# Fitting a nanobody to a GntR-family regulator

How does a binder grip a surface that is partly oily and partly charged? This site, on a GntR-family transcriptional regulator/aminotransferase from Pseudomonadota, combined a helix rich in alanine and leucine with loops, exposed strand, acids and arginines. Covering nonpolar groups is generally favorable, but taking water away from charged ones is costly unless they find new partners.

The target, possibly a single domain of the protein: MRDTLELQQGAMLAAAARYFPAATRVTRPAGGYFLWFEFPEQVDSLQVFQMALAQGISLAPGPIFSASQRFKNCARLNYGTPWDERSEQAMAMLGRIIASF

The starting nanobody: EVQLVESGGGVVQPGGSLRLSCAASGFTLSDANNYWYRQAAGIERELIASIYTSGRTQYVDSVKGRFTISRDNSENTMYLQMNSLRAEDTGLYYCASFDLGGRREFPLSNKYWGQGTLVTVSS

Computed backbone of the complex, before any changes:
């Protein structure tokens, strides 16, 4: 199980590097199966969430993790499901959405 | 300052073997997710093998059982051992690394590419 999650994390990191702006920073948690992304400052992750959900893609925008609604350009993405072509396509769509800001 | 340099490409007959090397400088391969890609003429570059920070590996079906990716941390070099080569394995082979920095936080710009080494499989 842990081995499969490592492969899925690696796939998400590779896709993020391919599709997301290069200035994006990534934090790997000590545990769990998500990655935290900090996009370029102009990106509004609540809007990214809404646009992504319209495409059937779910993420957790940064402001929901702070009482003062900080982390406006951040999001949490889950890699806990098997990586396939739909996963790759979803990351590509997210990259296009992020680049629109 | 970061570099990946491939070597070991050449001409080989079908059924033959080659060992490609990818020497890294400016970062530590054991802190990176490392990859081999290949590109045949007129085709998009395809991922064929991965080795992760843990040492675990992954391969596409077309090379599984024939190719082995490995890493020598003391030499900061990774390898692709290619056995039972076929004509369709002909192409430019690139190494790539996503340097995770040995830290929890890093930029996506930490993905680096080599220049490629040519492998030709022909009679």
């Amino acid at each position: 199980m842990r081995d499969t999650l490592e492969l899925q994390q690696g796939a998400m990191l590779a896709a993020a590097a391919r599709y997301f702006p290069a200035a994006t920073r990534v934090t790997r948690p000590a545990g769990g199966y998500f990655l935290w992304f900090e996009f370029p400052e102009q990106v509004d992750s609540l809007q990214v969430f809404q646009m992504a959900l319209a495409q059937g893609i779910s993420l957790a925008p940064g402001p929901i993790f702070s009482a003062s609604q900080r982390f406006k350009n951040c999001a949490r993405l889950n890699y806990g499901t098997p990586w396939d072509e739909r996963s790759e396509q979803a990351m590509a769509m997210l990259g296009r959405i992020i680049a629109s800001f | 300052e970061v570099q990946l340099v491939e070597s070991g490409g050449g001409v080989v007959q079908p059924g033959g073997s080659l060992r490609l090397s990818c020497a890294a400088s400016g970062f530590t391969l054991s802190d990176a997710n490392n990859y081999w890609y290949r590109q045949a003429a007129g085709i998009e570059r395809e991922l064929i093998a991965s080795i992760y920070t843990s040492g675990r590996t992954q391969y596409v079906d077309s090379v599984k059982g024939r190719f082995t990716i490995s890493r020598d941390n003391s030499e900061n070099t990774m390898y692709l051992q290619m056995n039972s080569l076929r004509a369709e394995d002909t192409g430019l082979y690139y190494c790539a690394s996503f340097d995770l920095g040995g830290r929890r936080e890093f930029p996506l710009s930490n993905k680096y590419w080599g220049q490629g080494t040519l492998v030709t499989v022909s009679s």

All structures and binding effects here were computed, not measured. Residues are numbered sequentially along each chain, not by an antibody scheme. Every mutation was in the binder, and each mutant was compared with the template, the best design so far. Only improvements were carried forward.

## p.Tyr52Trp and p.Arg56Trp

A tyrosine and an arginine in CDR2, the second binding loop, became tryptophans. Their original partners were unknown because the starting nanobody could not be placed reliably on the target. Predicted engagement fell relative to the template. The mutant's placement was also uncertain, so no contact could explain the drop.

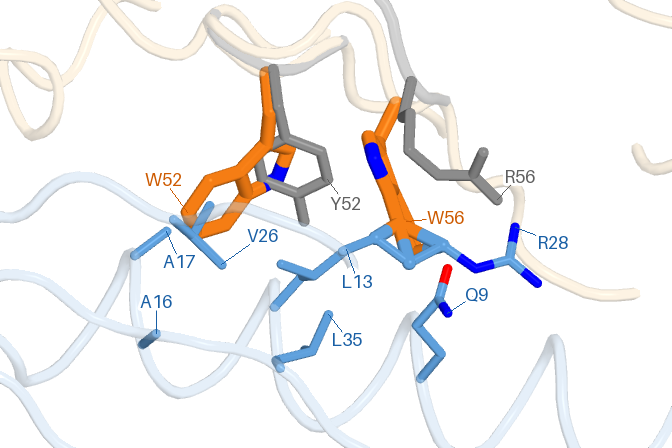
Mutations p.Tyr52Trp and p.Arg56Trp, with the old binder overlaid on the new pose, old side chains gray, new ones orange, and target residues including Leu13, Ala17 and Val26 blue. Dashes in these pictures mark polar contacts in a single prediction; the text counts only contacts that most of the models share.

## p.Leu108Phe

In CDR3, the third binding loop, Leu108, with no established contacts, traded its branched side chain for an aromatic ring. This was a predicted loss for binding. No dependable pose emerged, but since both residues are hydrophobic, size or shape may have mattered.

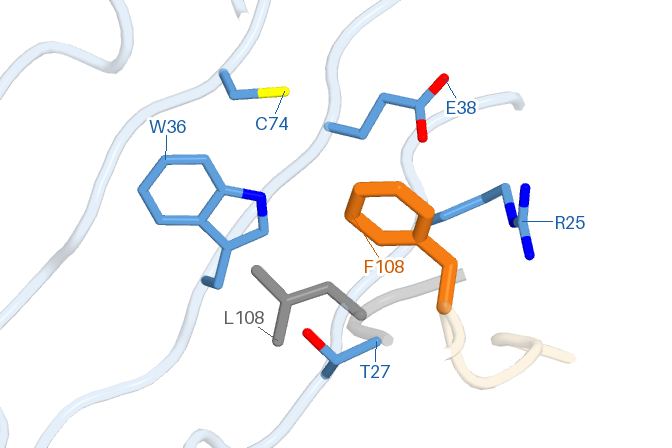
Mutation p.Leu108Phe, old binder overlaid on the new pose, with target Arg25, Thr27 and Trp36.

## p.Tyr52Leu and p.Phe106Gln

Two aromatic rings of unknown role were replaced, Tyr52 by leucine and CDR3's Phe106 by polar glutamine. Against the target, the mutant was a computed regression. Its geometry was unresolved, and either mutation could have been responsible.

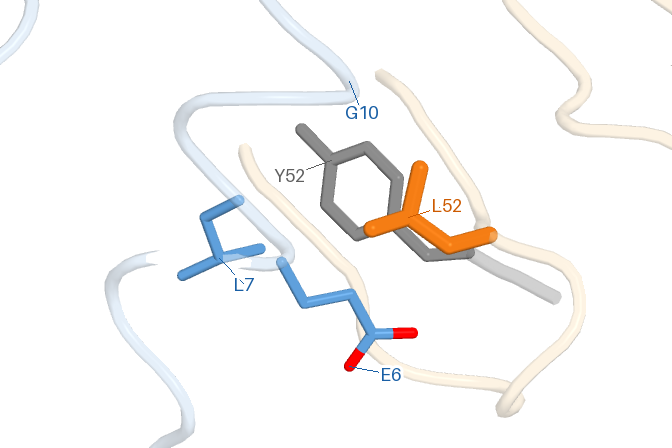
Mutation p.Tyr52Leu with target Glu6, Leu7 and Gly10.

## p.Arg56Tyr

Arg56, its partners undefined, became a neutral tyrosine. Modelled engagement was reduced. There were no trustworthy contacts to inspect, but removing this positive charge was evidently not enough to help.

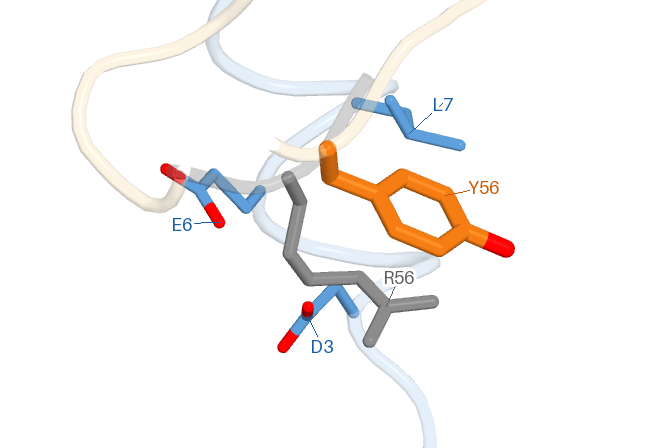
Mutation p.Arg56Tyr with target Asp3, Glu6 and Leu7.

## p.Arg103Tyr

The same exchange was made at Arg103 in CDR3, another residue without assigned contacts. It was a loss for predicted binding. Arginine's charge or flexibility may have been useful, though the pose was too uncertain to tell.

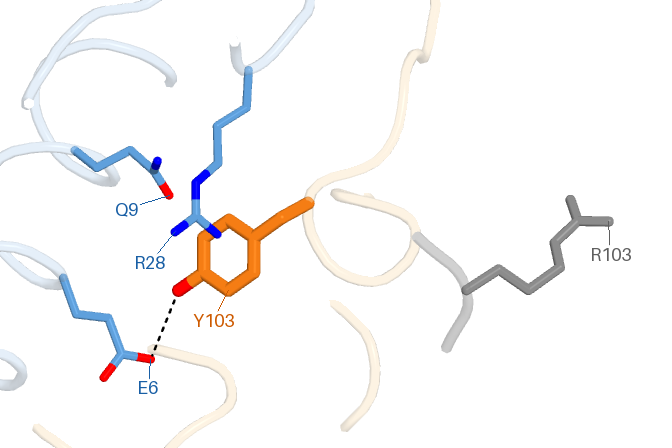
Mutation p.Arg103Tyr, old binder overlaid on the new pose, with target Glu6, Gln9 and Arg28.

## p.Arg104Tyr and p.Phe106Met

CDR3 gained a ring in place of Arg104 and lost one at Phe106, neither of which had known partners. The mutant regressed from the template in the predictions. Without a settled structure, the lost charge could not be separated from the altered shape.

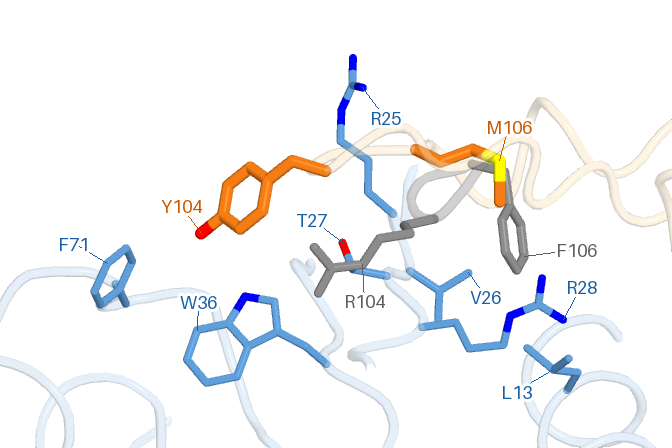
Mutations p.Arg104Tyr and p.Phe106Met with target Leu13, Val26 and Arg28.

## p.Glu105Gln

Glu105 in CDR3, its surroundings unclear, became glutamine, which has a similar shape but no charge. Predicted engagement was comparable to the template's, so glutamate stayed. The pose remained doubtful, and the charge seemed to matter little in this background.

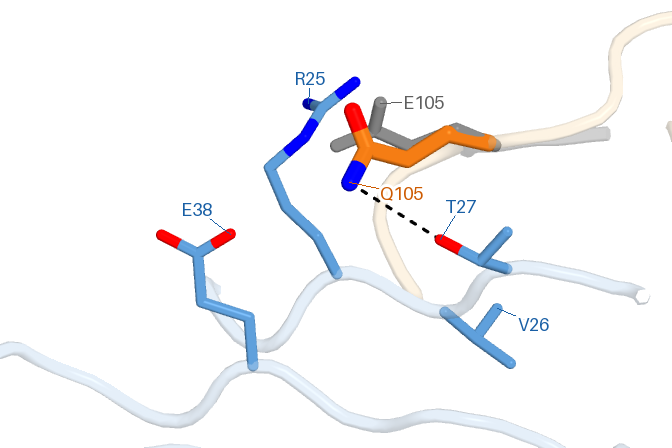
Mutation p.Glu105Gln with target Arg25, Thr27 and Glu38.

## p.Arg56Lys and p.Arg104Gly

Two arginines with undetermined contacts changed: lysine kept the charge at 56, while glycine removed the side chain at 104. Together they were a computed loss for binding. Glycine may have loosened CDR3, but no reliable structure supported that inference.

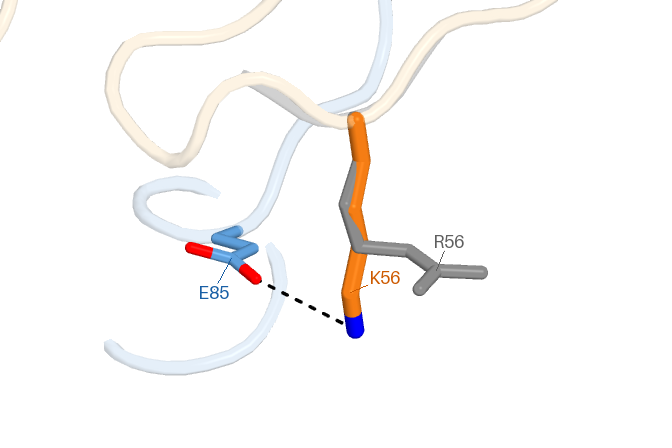
Mutation p.Arg56Lys, old binder overlaid on the new pose, with target Glu85.

## p.Ser54His and p.Arg56His

Histidines replaced small Ser54 and long Arg56 in CDR2, both without known partners. The result was a predicted step back from the template. Histidine can donate and accept hydrogen bonds, but the model could not establish whether either ring did so.

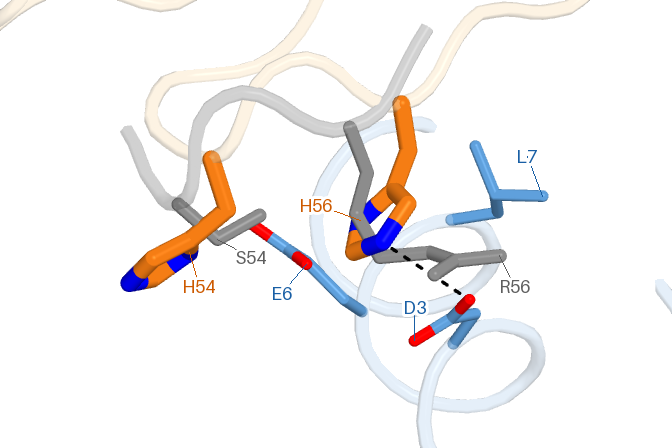
Mutations p.Ser54His and p.Arg56His with target Asp3, Glu6 and Leu7.

## p.Tyr52Ile and p.Arg104Thr

Tyr52 and Arg104, their contacts unmapped, gave way to shorter residues that branch near the backbone. Computed engagement declined, again without a clear pose. Every replacement at these positions had accompanied a setback, though always alongside a second mutation.

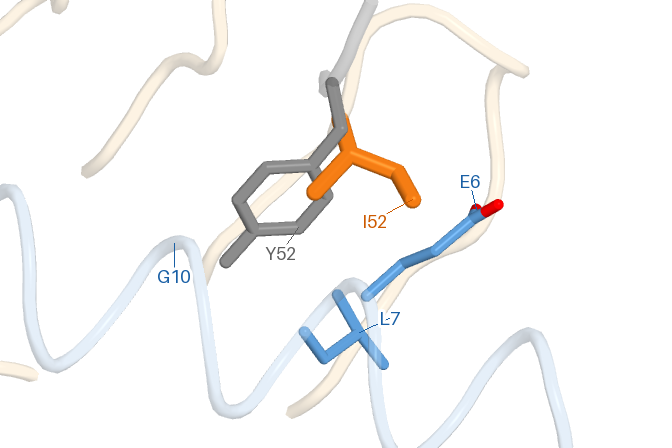
Mutation p.Tyr52Ile with target Glu6, Leu7 and Gly10.

## p.Pro107Trp

Pro107 in CDR3, with no defined partner, became bulky tryptophan. The mutation was predicted to be binding-neutral and was not kept. Placement stayed ambiguous, but tolerance of such a change suggested that this position was not tightly enclosed.

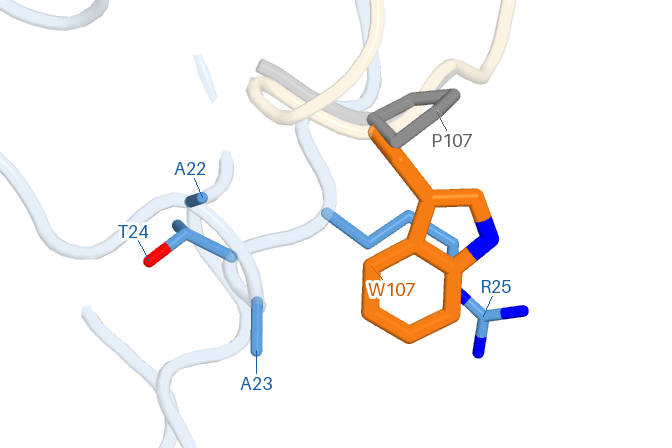
Mutation p.Pro107Trp with target Ala22, Ala23, Thr24 and Arg25.

## p.Phe98Met and p.Leu108Asp

Two hydrophobic CDR3 residues of uncertain role changed, Phe98 to flexible methionine and Leu108 to charged aspartate. The mutant was a modelled regression. Aspartate would be costly to bury, but the unresolved pose left both mutations under suspicion.

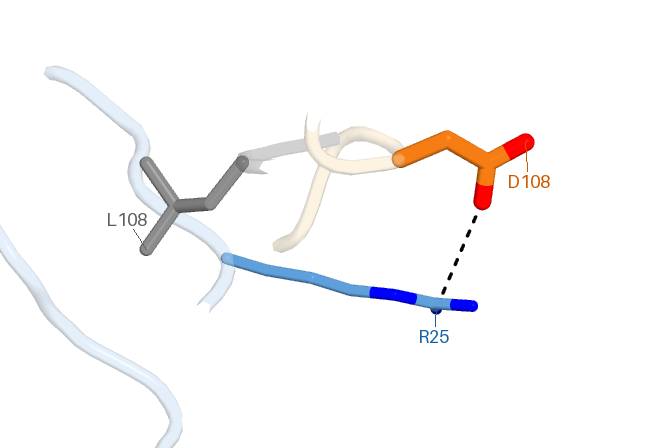
Mutation p.Leu108Asp, old binder overlaid on the new pose, with target Arg25.

## p.Phe98Ala and p.Glu105Tyr

Phe98 was cut back to alanine and Glu105 became tyrosine, with neither original's contacts known. Expected engagement dropped below the template's. Alanine might have left a gap, or tyrosine might have fitted poorly; the structure was too tentative to decide.

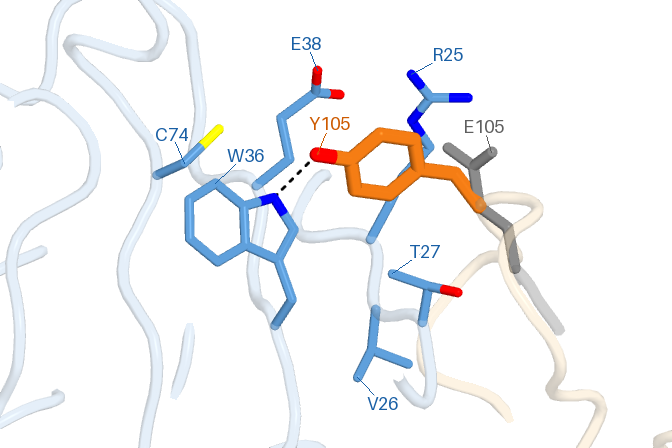
Mutation p.Glu105Tyr with target Arg25, Thr27, Trp36 and Glu38.

## p.Leu108Thr

Leu108, still without assigned partners, became smaller, more polar threonine. This was a predicted loss for binding, with no firm pose to explain it. Since phenylalanine alone had also done worse, the position seemed to prefer leucine's combination of shape and hydrophobicity.

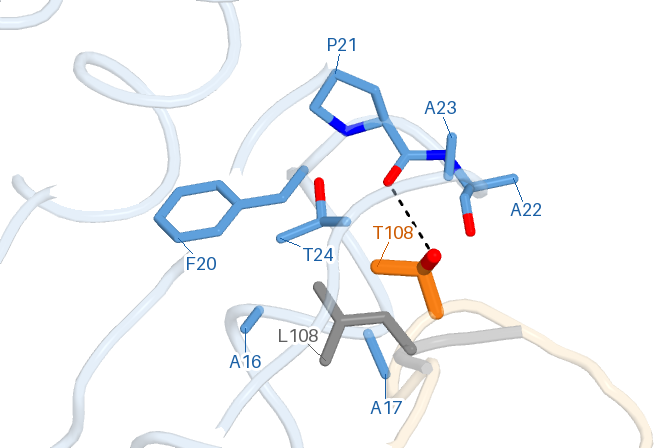
Mutation p.Leu108Thr with target Ala16, Ala17, Phe20 and Thr24.

## p.Arg56Asn and p.Lys111Leu

Two positive residues with unknown contacts were replaced, Arg56 by asparagine and CDR3's Lys111 by leucine. Predicted engagement improved greatly, and this mutant became the template.

The binder now had an interpretable pose. Its Asn56 hydrogen-bonded to target Asp3 and Glu6, while its Leu111 rested against target Ala17 farther along the helix. A short, neutral hydrogen-bond donor plausibly fitted the acids better than the larger residues tried at 56, and leucine suited alanine's methyl group. Neither mutation was tested alone, so the credit belonged to the pair.

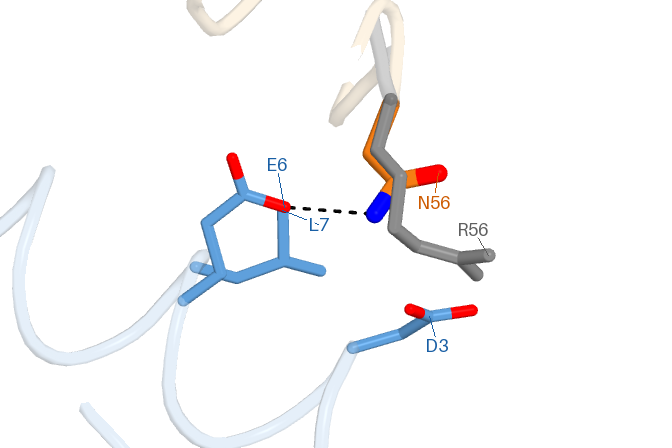
Mutation p.Arg56Asn with target Asp3, Glu6 and Leu7.

## p.Thr53Tyr and p.Gln58Trp

Aromatic residues replaced Thr53, which grazed target Glu6, and Gln58, which lay against target Leu7. This CDR2 mutant was a predicted regression from the new template.

Tyr53 still only brushed Glu6, and Trp58 still met Leu7. Elsewhere, binder Tyr52 gained a hydrogen bond to the backbone of target Leu7, while binder Ser109 lost its packing against target Ala22. The added bulk may have shifted the binder without reaching new partners itself.

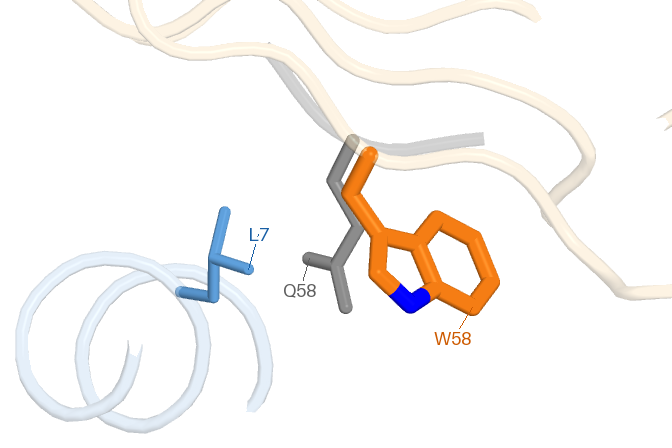
Mutation p.Gln58Trp with target Leu7.

## p.Thr53Gly and p.Pro107His

Thr53, at the fringe of target Glu6, became glycine, and Pro107, in light contact with target Thr24 and Arg25, became histidine. The pair was binding-neutral in the predictions, leaving the template unchanged.

Gly53 remained marginal, while His107 leaned on Arg25. Binder Leu108 gained packing against target Ala22, but binder Glu105 lost its packing against Arg25. These changes may have cancelled out.

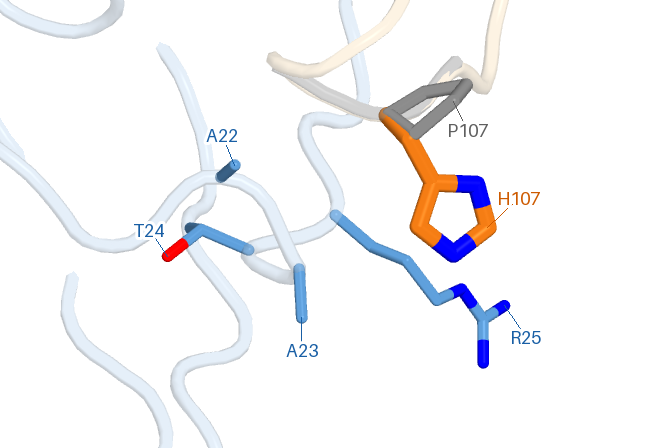
Mutation p.Pro107His with target Ala22, Thr24 and Arg25.

## p.Phe98Leu

Phe98, which sat against Leu13 and Ala17 on the target helix, became leucine. The mutant was a large predicted improvement and took over as the template.

Leu98 kept the same partners. Elsewhere, binder Asn56 gained packing against target Glu6 as binder Tyr52 lost it, and binder Leu108 settled against target Ala22. Leucine may have let the whole binder seat better while still covering the hydrophobic patch. Smaller was not necessarily better: methionine and alanine had appeared in poorer mutants, although with other mutations and on the earlier template.

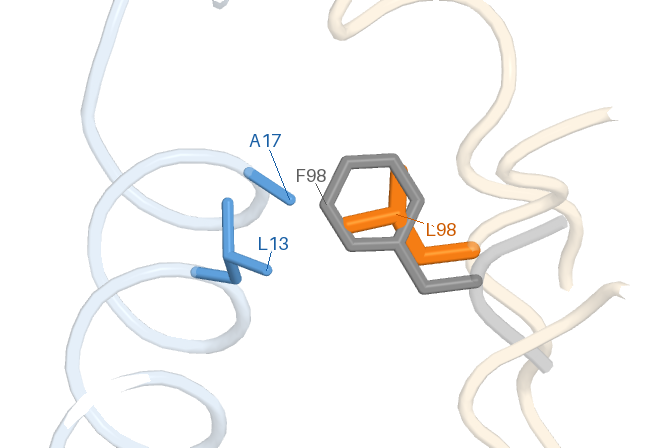
Mutation p.Phe98Leu with target Leu13 and Ala17.

## p.Asn56Asp

Asn56, which hydrogen-bonded to target Asp3 and Glu6 and packed against the latter, became the similarly shaped aspartate. Modelled engagement was reduced, so asparagine stayed.

The hydrogen bonds disappeared, and Asp56 put a negative charge near both target acids. Losing the amide donor and adding repulsion probably explained the decline.

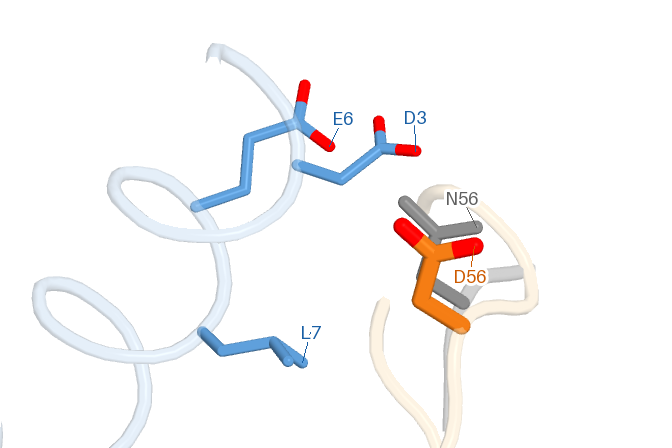
Mutation p.Asn56Asp with target Asp3, Glu6 and Leu7.

## The design with p.Arg56Asn, p.Phe98Leu and p.Lys111Leu

The best design carried these three mutations. It ranked far above the start in predicted binding, with moderate confidence in its modelled interface.

Its sequence: EVQLVESGGGVVQPGGSLRLSCAASGFTLSDANNYWYRQAAGIERELIASIYTSGNTQYVDSVKGRFTISRDNSENTMYLQMNSLRAEDTGLYYCASLDLGGRREFPLSNLYWGQGTLVTVSS

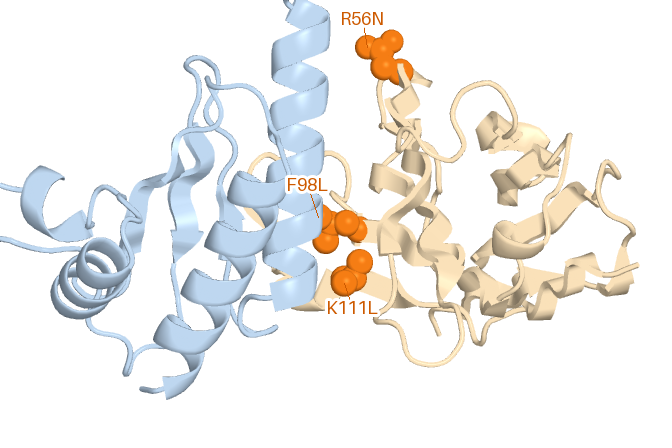
The whole complex, with the target pale blue, the binder pale orange, and the side chains from p.Arg56Asn, p.Phe98Leu and p.Lys111Leu as orange spheres.

## What this target wanted from a binder

At the acidic end of the target helix, the predictions favored small, neutral hydrogen-bond donors: binder Asn56 for target Asp3 and Glu6, and binder Ser54 for Glu6. Along the helix, they favored close packing. Binder Tyr52 covered target Leu7 and Gly10, binder Gln58 also met Leu7, and binder Tyr35 lay on target Ala14. Medium-sized aliphatic residues suited the next patch, with binder Leu98 against target Leu13 and Ala17, and binder Leu111 against Ala17.

Beyond the helix, the favored pose paired backbone with backbone. Binder Arg104, Phe106, Leu108 and Ser109 hydrogen-bonded to target Arg28, Val26, Thr24 and Ala22, respectively. Hydrophobic side chains anchored this stretch: Phe106 against target Leu13, Val26 and Arg28, and Leu108 among target Ala16, Ala17, Phe20, Ala22, Thr24 and Val26. The target's arginines found polar partners too, Arg25 in a salt bridge with binder Glu105, and Arg18 and Arg28 in the backbone of binder Arg45 and Arg103.

The predictions argued against an acid or a bulky residue at binder position 56, against replacing Leu108, and against enlarging 53 and 58 together, while position 107 was forgiving. Overall, they favored neutral donors beside the target's acids and well-fitted leucines on its nonpolar patches over extra aromatic bulk.